Client: My target is a LAGLIDADG homing endonuclease domain-containing protein from Actinomycetota: MARRAGRLHVAGAMLYWAEGDKGSRNSARLTNSDPDLLVMFVRFLRTYFELPNEKLRVTCNLFADHLDRQVEIEQFWLDLLELPRTCLCKSSVNVYSKYSQKKRRNKLPYGTTRVGVNSTQVVQSIYGSIQEYGGFERPDWLD

The starting nanobody is: QVQLQESGGGLVQPGGSLRLSCAASGTDIEGNVMGWYRQAPGKERELVASILKSGLTNYAESVEGRFTISRDNVKNTLYLQMNSLKPEDTAMYYCRDFNEFSWGQGTQVTVSS

A model of the two together, with the target as the first chain:
């Protein structure tokens, strides 16, 4: 493994272990409502994988009470993650949530957002780092 | 209701410094994602700095190393320290609260020789 800065690399790997999608061998994807986590994940990806912006994809997952703010929420994520609108995938909007009495906007002001990159090399590196820092082996992750 | 009031803009020579302030009411900025945007004549409004709930900061490439965003939670005030100012920094600067997507009215910064 190439020499790495310590804290961000460990943090990104452990974040992915806890919250990342581990069902794929060719895509690294993380979904969360917390801007701090997604900013950290994108910083991790940029710092250790030298990814051009065109490799990153952003998908917003919204509810009906976000609809009047959908464009603002989408642009908020793009601005915060420093990504062009071409990285934005079609948002998933649950319009049937308008029949719910729960106010999703108050608890999830930005909905949830998925950041992903399609790269086997990135996925393999993250899985290797998780095993190294966690001190275990999962050979089925690397197949 | 959230209200944001910017101040601290003005005319400054290249290489100079200004500190912008944004006084907030109707929200506690400690728990919010906050940002500074700017809009130059004929251009779209752009995010130049943001501060997250955790205190982590982000900057546009054009201002990194020269601008510093910070907040004073006791005074409920967001700041933008702007150093080594350049003519291309000339713009109306806006504070924004990302919980309600509120804008302030802006403060003009003009950098000219």
């Amino acid at each position: 493994m190439a020499r790495r800065a310590g804290r961000l690399h460990v943090a990104g790997a452990m974040l992915y272990w806890a919250e990342g999608d581990k069902g794929s061998r060719n895509s690294a994807r993380l979904t969360n409502s917390d801007p701090d986590l997604l900013v950290m994940f994108v910083r991790f990806l940029r710092t250790y994988f030298e990814l051009p912006n065109e490799k990153l994809r952003v998908t917003c997952n919204l509810f009906a009470d976000h609809l009047d703010r959908q464009v603002e929420i989408e642009q908020f994520w793009l601005d915060l993650l420093e990504l062009p609108r071409t990285c934005l995938c079609k948002s998933s909007v649950n319009v049937y949530s308008k029949y719910s009495q729960k106010k999703r906007r108050n608890k999830l002001p930005y909905g949830t957002t998925r950041v992903g990159v399609n790269s086997t090399q990135v996925v393999q590196s993250i899985y290797g780092s998780i095993q190294e820092y966690g001190g275990f082996e999962r050979p089925d992750w690397l197949d | 209701q959230v209200q944001l009031q910017e101040s601290g803009g003005g005319l400054v020579q290249p290489g100079g410094s200004l500190r912008l302030s944004c006084a907030a009411s109707g929200t506690d900025i400690e728990g919010n994602v906050m940002g500074w945007y700017r809009q130059a004549p004929g251009k779209e409004r752009e995010l130049v700095a943001s501060i997250l709930k955790s205190g982590l900061t982000n900057y546009a490439e054009s201002v990194e190393g020269r601008f510093t965003i910070s907040r004073d939670n006791v005074k409920n005030t967001l700041y933008l320290q702007m150093n080594s100012l350049k003519p291309e920094d000339t713009a109306m600067y806006y504070c924004r609260d990302f919980n309600e997507f509120s804008w302030g009215q802006g403060t003009q910064v003009t950098v000219s020789s």

Where do they meet?

Consultant: At a mostly helical site. Numbering each chain sequentially, without an antibody scheme, the binder's CDR2 meets target D36, V39, R43 and L80. CDR3 covers target E72, I73 and F76, plus loop residues R69 and Y110. All structures and shifts in binding here are computed predictions, unconfirmed by measurement.

Client: Round one makes binder edits L56I and N58Y. L56 grazes target R43, and N58 hydrogen-bonds to it. What happens?

Consultant: Computed binding goes down sharply, and no reliable pose emerges. Tyrosine may be too bulky at 58, though the edits aren't separated.

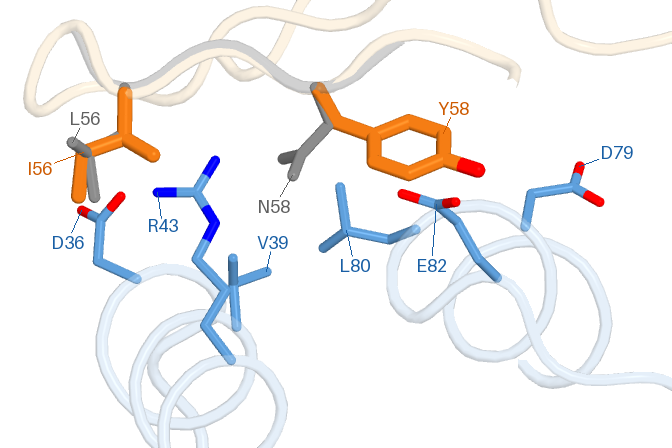
N58Y and L56I overlaid on the earlier pose, with old side chains gray, new ones orange, and target residues, including V39, R43 and L80, blue. In every panel, a dashed line is a polar contact in that particular model; the description keeps to bonds found in a majority of the models.

Client: What about N58Q with N99T? Besides N58's bond to target R43, N99 hydrogen-bonds to target Y110 and, through its backbone, R69.

Consultant: This ranks higher and becomes the current lead. Q58 rests against target V39 and hydrogen-bonds to L80's backbone, while T99 keeps the Y110 bond. Glutamine's extra reach may help, though credit belongs to the pair. The backbone bonds from binder 98 and 99 disappear, as does E100's salt bridge to target R69.

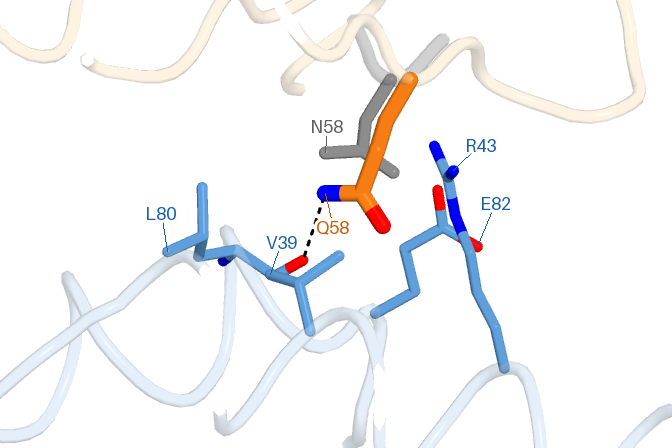
N58Q beside target V39, R43 and L80.

Client: On that lead, L52S and T99K? L52 packs against target D36, V39 and L80, and T99 bonds to target Y110.

Consultant: It is a far poorer predicted binder, with no dependable placement. Serine probably gives up nonpolar packing, and lysine may not replace threonine's bond.

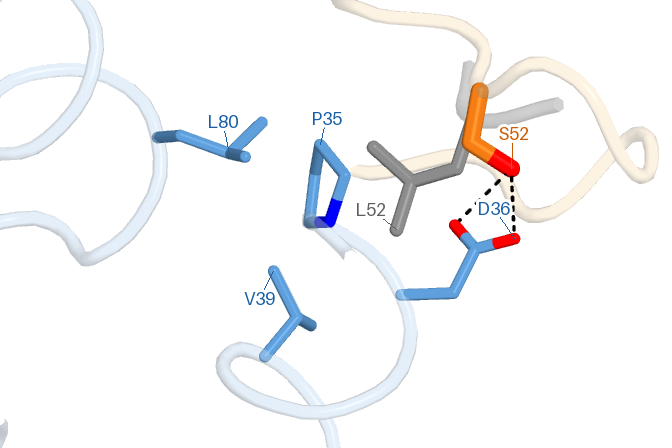
L52S among target P35, D36, V39 and L80.

Client: And L56G with F98G? L56 leans on target R43, and F98 on target F76.

Consultant: That ranks much lower, and its pose is uncertain. Glycines remove both side chains and may also loosen the loops.

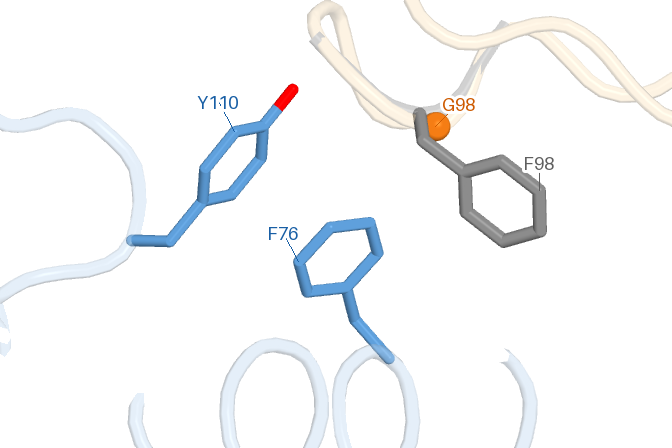
F98G overlaid on the earlier pose near target F76 and Y110.

Client: Round five has E100D and F101K. E100 skims target R69, while F101 contacts target R69, E72, I73, F76 and Y110.

Consultant: It is predicted to bind far more weakly. D100 just brushes target E72. K101 forms a salt bridge with target D68 but keeps only R69 of the old contacts, and binder T57 loses its backbone bond to target R43. A charge pair seems a poor substitute for the ring's broad packing.

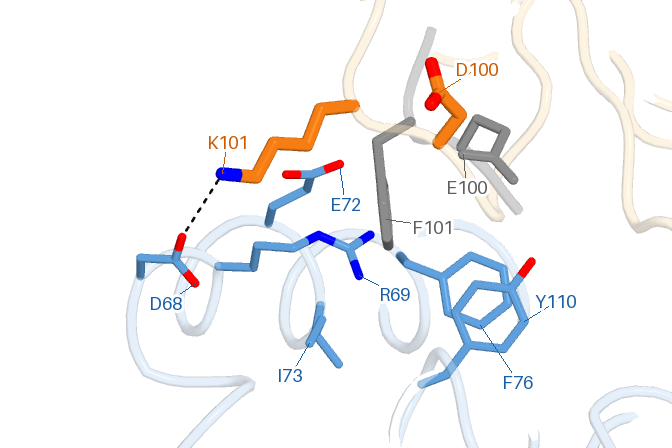
F101K and E100D with target D68, R69, E72 and F76.

Client: How about V33I and Q58W? V33, in CDR1, touches target F76, and Q58 meets target V39 and L80's backbone.

Consultant: Computed binding goes down steeply, leaving no trustworthy pose. Both side chains grow, so crowding is plausible, as is losing glutamine's hydrogen bond.

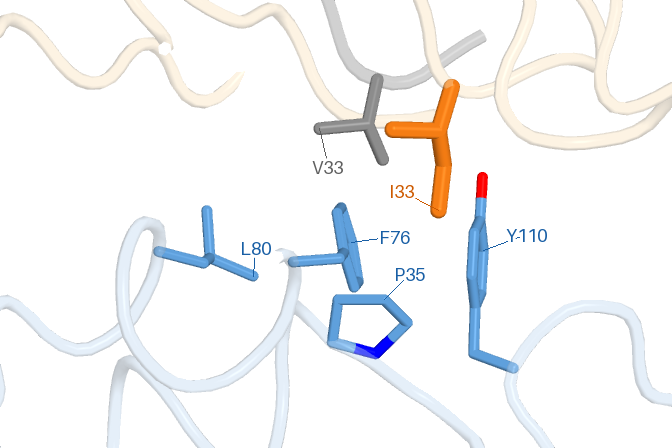
V33I near target P35, F76 and L80.

Client: Next are S54Y and T99D. S54 hydrogen-bonds to target D36 through both side chain and backbone, and T99 bonds to target Y110.

Consultant: The variant ranks lower. Y54 lies against D36 with only the backbone bond, D99 scarcely reaches target P109 and Y110, and binder F101 leaves target F76 and Y110. Small hydroxyl side chains seem better fitted to those hydrogen bonds.

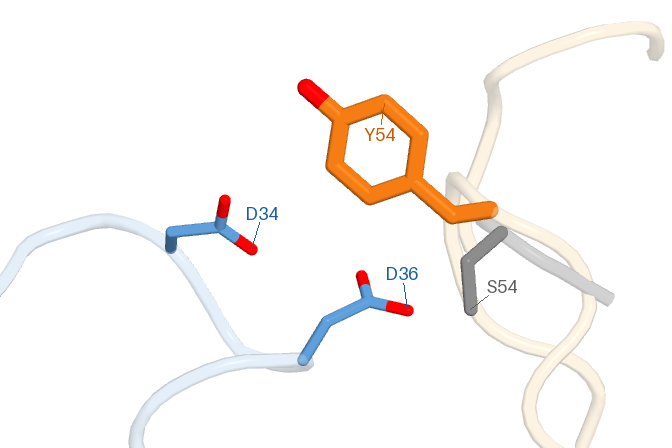
S54Y beside target D34 and D36.

Client: What of F98M and E100K? F98 rests on target F76, and E100 grazes target R69.

Consultant: This is predicted to bind more tightly and becomes the current lead. M98 still packs against F76, and K100 still only grazes R69, so their own contacts don't explain it. Elsewhere, binder L52 gains target P35 and binder T99 packs against target P109 and Y110, while binder F101 loses Y110. The interface may settle differently.

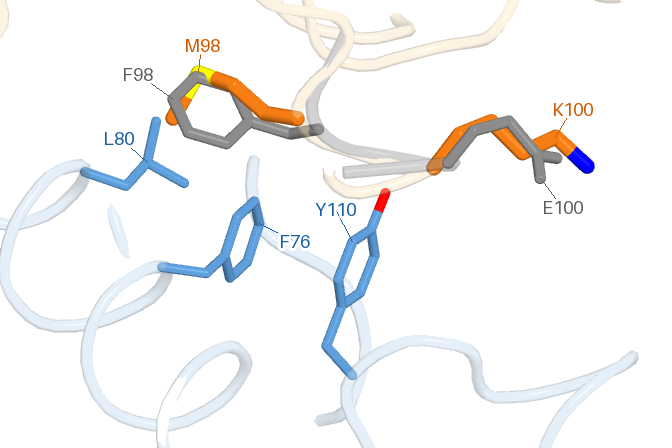
F98M and E100K with target F76, L80 and Y110.

Client: From there, V33G and S54R? V33 sits against target P35 and F76, and S54 bonds to target D36.

Consultant: The pair ranks far lower and cannot be placed with confidence. Glycine likely leaves a gap, and arginine may be too long despite complementing D36's charge.

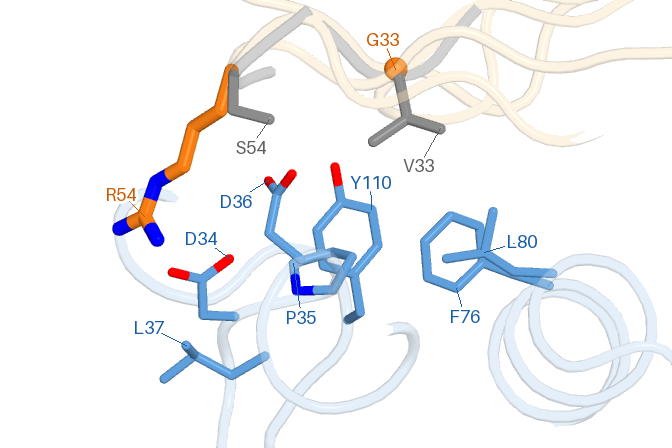
V33G and S54R overlaid on the earlier pose near target P35, D36 and F76.

Client: Round ten pairs S50N with Q58Y. S50, in CDR2, lightly touches target L80, and Q58 contacts target V39 and L80's backbone.

Consultant: It is a much poorer predicted binder, without a convincing pose. An aromatic at 58 again accompanies a drop, which suggests limited room there.

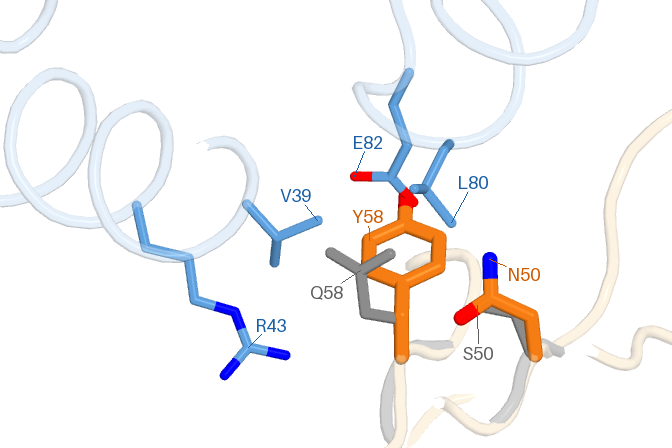
Q58Y and S50N overlaid on the earlier pose by target V39, R43 and L80.

Client: And K53Y with Q58E? K53, also in CDR2, skims target D36 and Y110, and Q58 has those same contacts.

Consultant: Computed binding goes down a long way, and the pose is unresolved. Glutamate matches glutamine's size but cannot donate a hydrogen bond to a backbone carbonyl, which may matter at target L80. K53Y could also contribute.

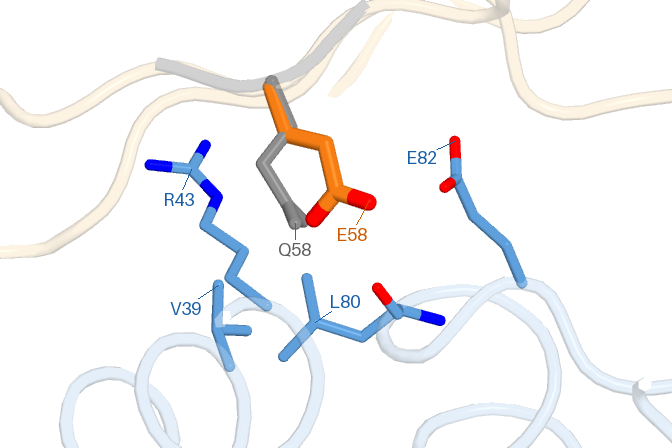
Q58E overlaid on the earlier pose near target V39, L80 and E82.

Client: What do L56K and M98F do? L56 lies against target V39 and R43, and M98 against target F76.

Consultant: Together they rank much lower, with no reliable arrangement. Earlier leads accommodate F98, so suspicion falls on L56K, which would put a positive charge beside R43.

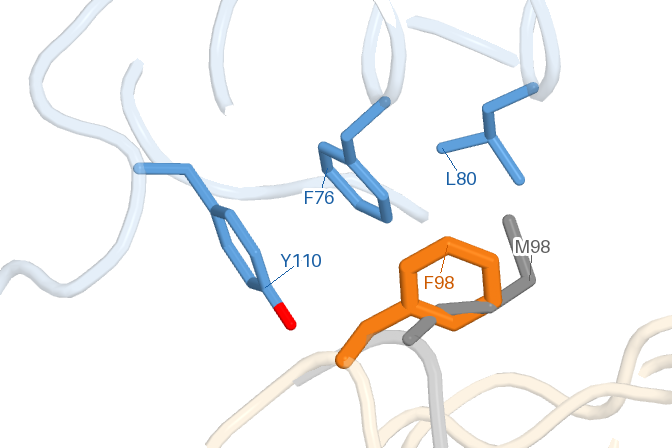
M98F near target F76, L80 and Y110.

Client: Then S50I and T99F? S50 brushes target L80, while T99 packs against target P109 and Y110 and bonds to the latter.

Consultant: This is predicted to bind much more weakly, and its placement is unclear. Phenylalanine lacks threonine's hydroxyl, and either larger side chain might crowd the site.

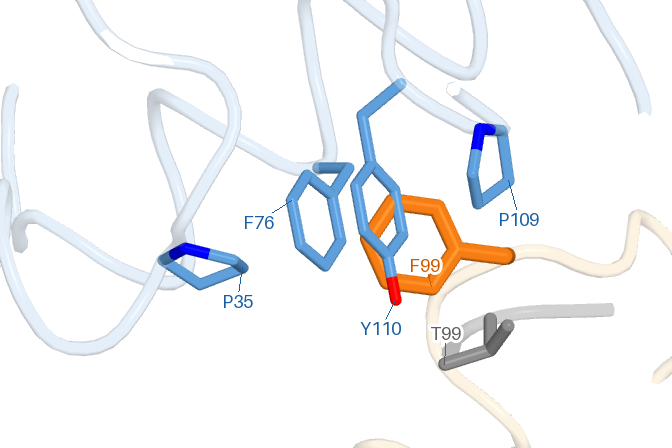
T99F overlaid on the earlier pose by target P109 and Y110.

Client: How do M98L and F101W fare? M98 touches target F76, and F101 touches target R69, E72 and I73.

Consultant: Computed binding goes down. L98 keeps F76 and adds a backbone bond to target Y110. W101 adds target F76, Y110 and a bond to P109's backbone, and binder R96 gains a salt bridge to target E72. However, the binder's framework Y37 loses its bond and packing with target D79, and binder T99 leaves P109. Those losses may outweigh the gains.

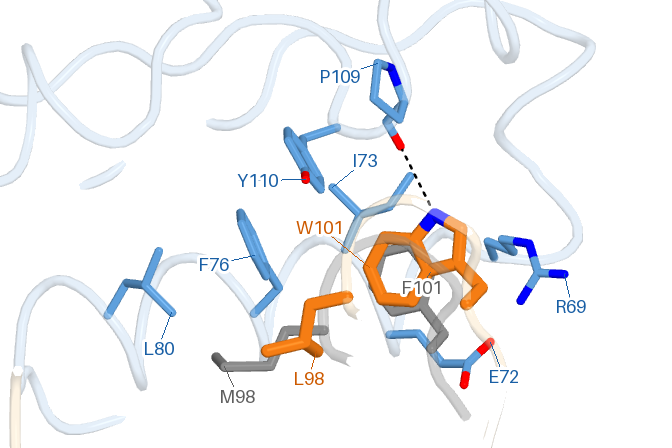
F101W and M98L with target E72, F76, P109 and Y110.

Client: What about S50W and L52V? S50 just reaches target L80, and L52 nestles among target P35, D36, V39 and L80.

Consultant: The result is a far poorer predicted binder with no credible pose. Valine may be too short to span that patch, and tryptophan too large for position 50.

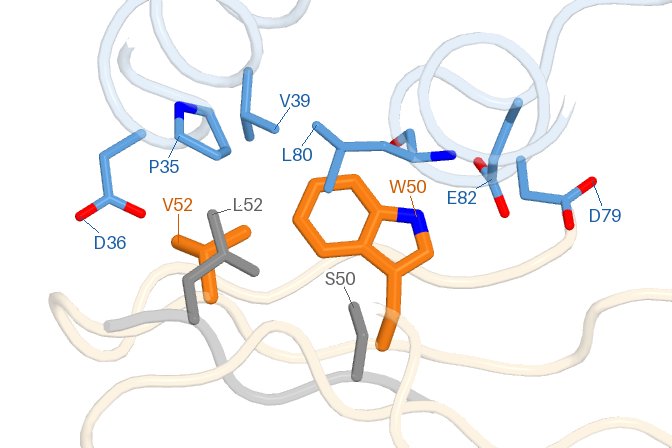
L52V and S50W near target P35, V39 and L80.

Client: Which design is best overall?

Consultant: The one from round eight, carrying N58Q, F98M, N99T and E100K. It ranks far higher than the start and has a confidently predicted interface: QVQLQESGGGLVQPGGSLRLSCAASGTDIEGNVMGWYRQAPGKERELVASILKSGLTQYAESVEGRFTISRDNVKNTLYLQMNSLKPEDTAMYYCRDMTKFSWGQGTQVTVSS

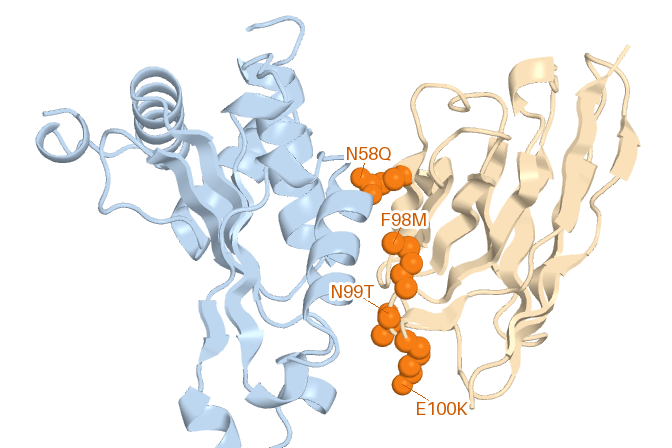
The final complex, with the target pale blue, the binder pale orange and side chains that differ from the start as orange spheres.

Client: So what does this target want?

Consultant: The predictions favor nonpolar packing: binder V33 on target P35 and F76, L52 across target P35, D36, V39 and L80, and L56 on target V39 and R43. In CDR3, they favor M98 on target F76 and a phenyl ring at 101 against target R69, E72 and I73.

They also favor well-placed hydrogen bonds: binder Y37 to target D79, which binder L47 also touches, T57's backbone to target R43, small hydroxyl residues at 54 and 99 to target D36 and Y110, and a neutral glutamine at 58 to target L80's backbone.

Since edits come in pairs, single-position lessons remain inferences. On the binder, the predictions disfavor shrinking the packing residues at 33, 52 and 56, enlarging 50 or 54, putting aromatics or glutamate at 58, and placing charges at 56, 99 or 101.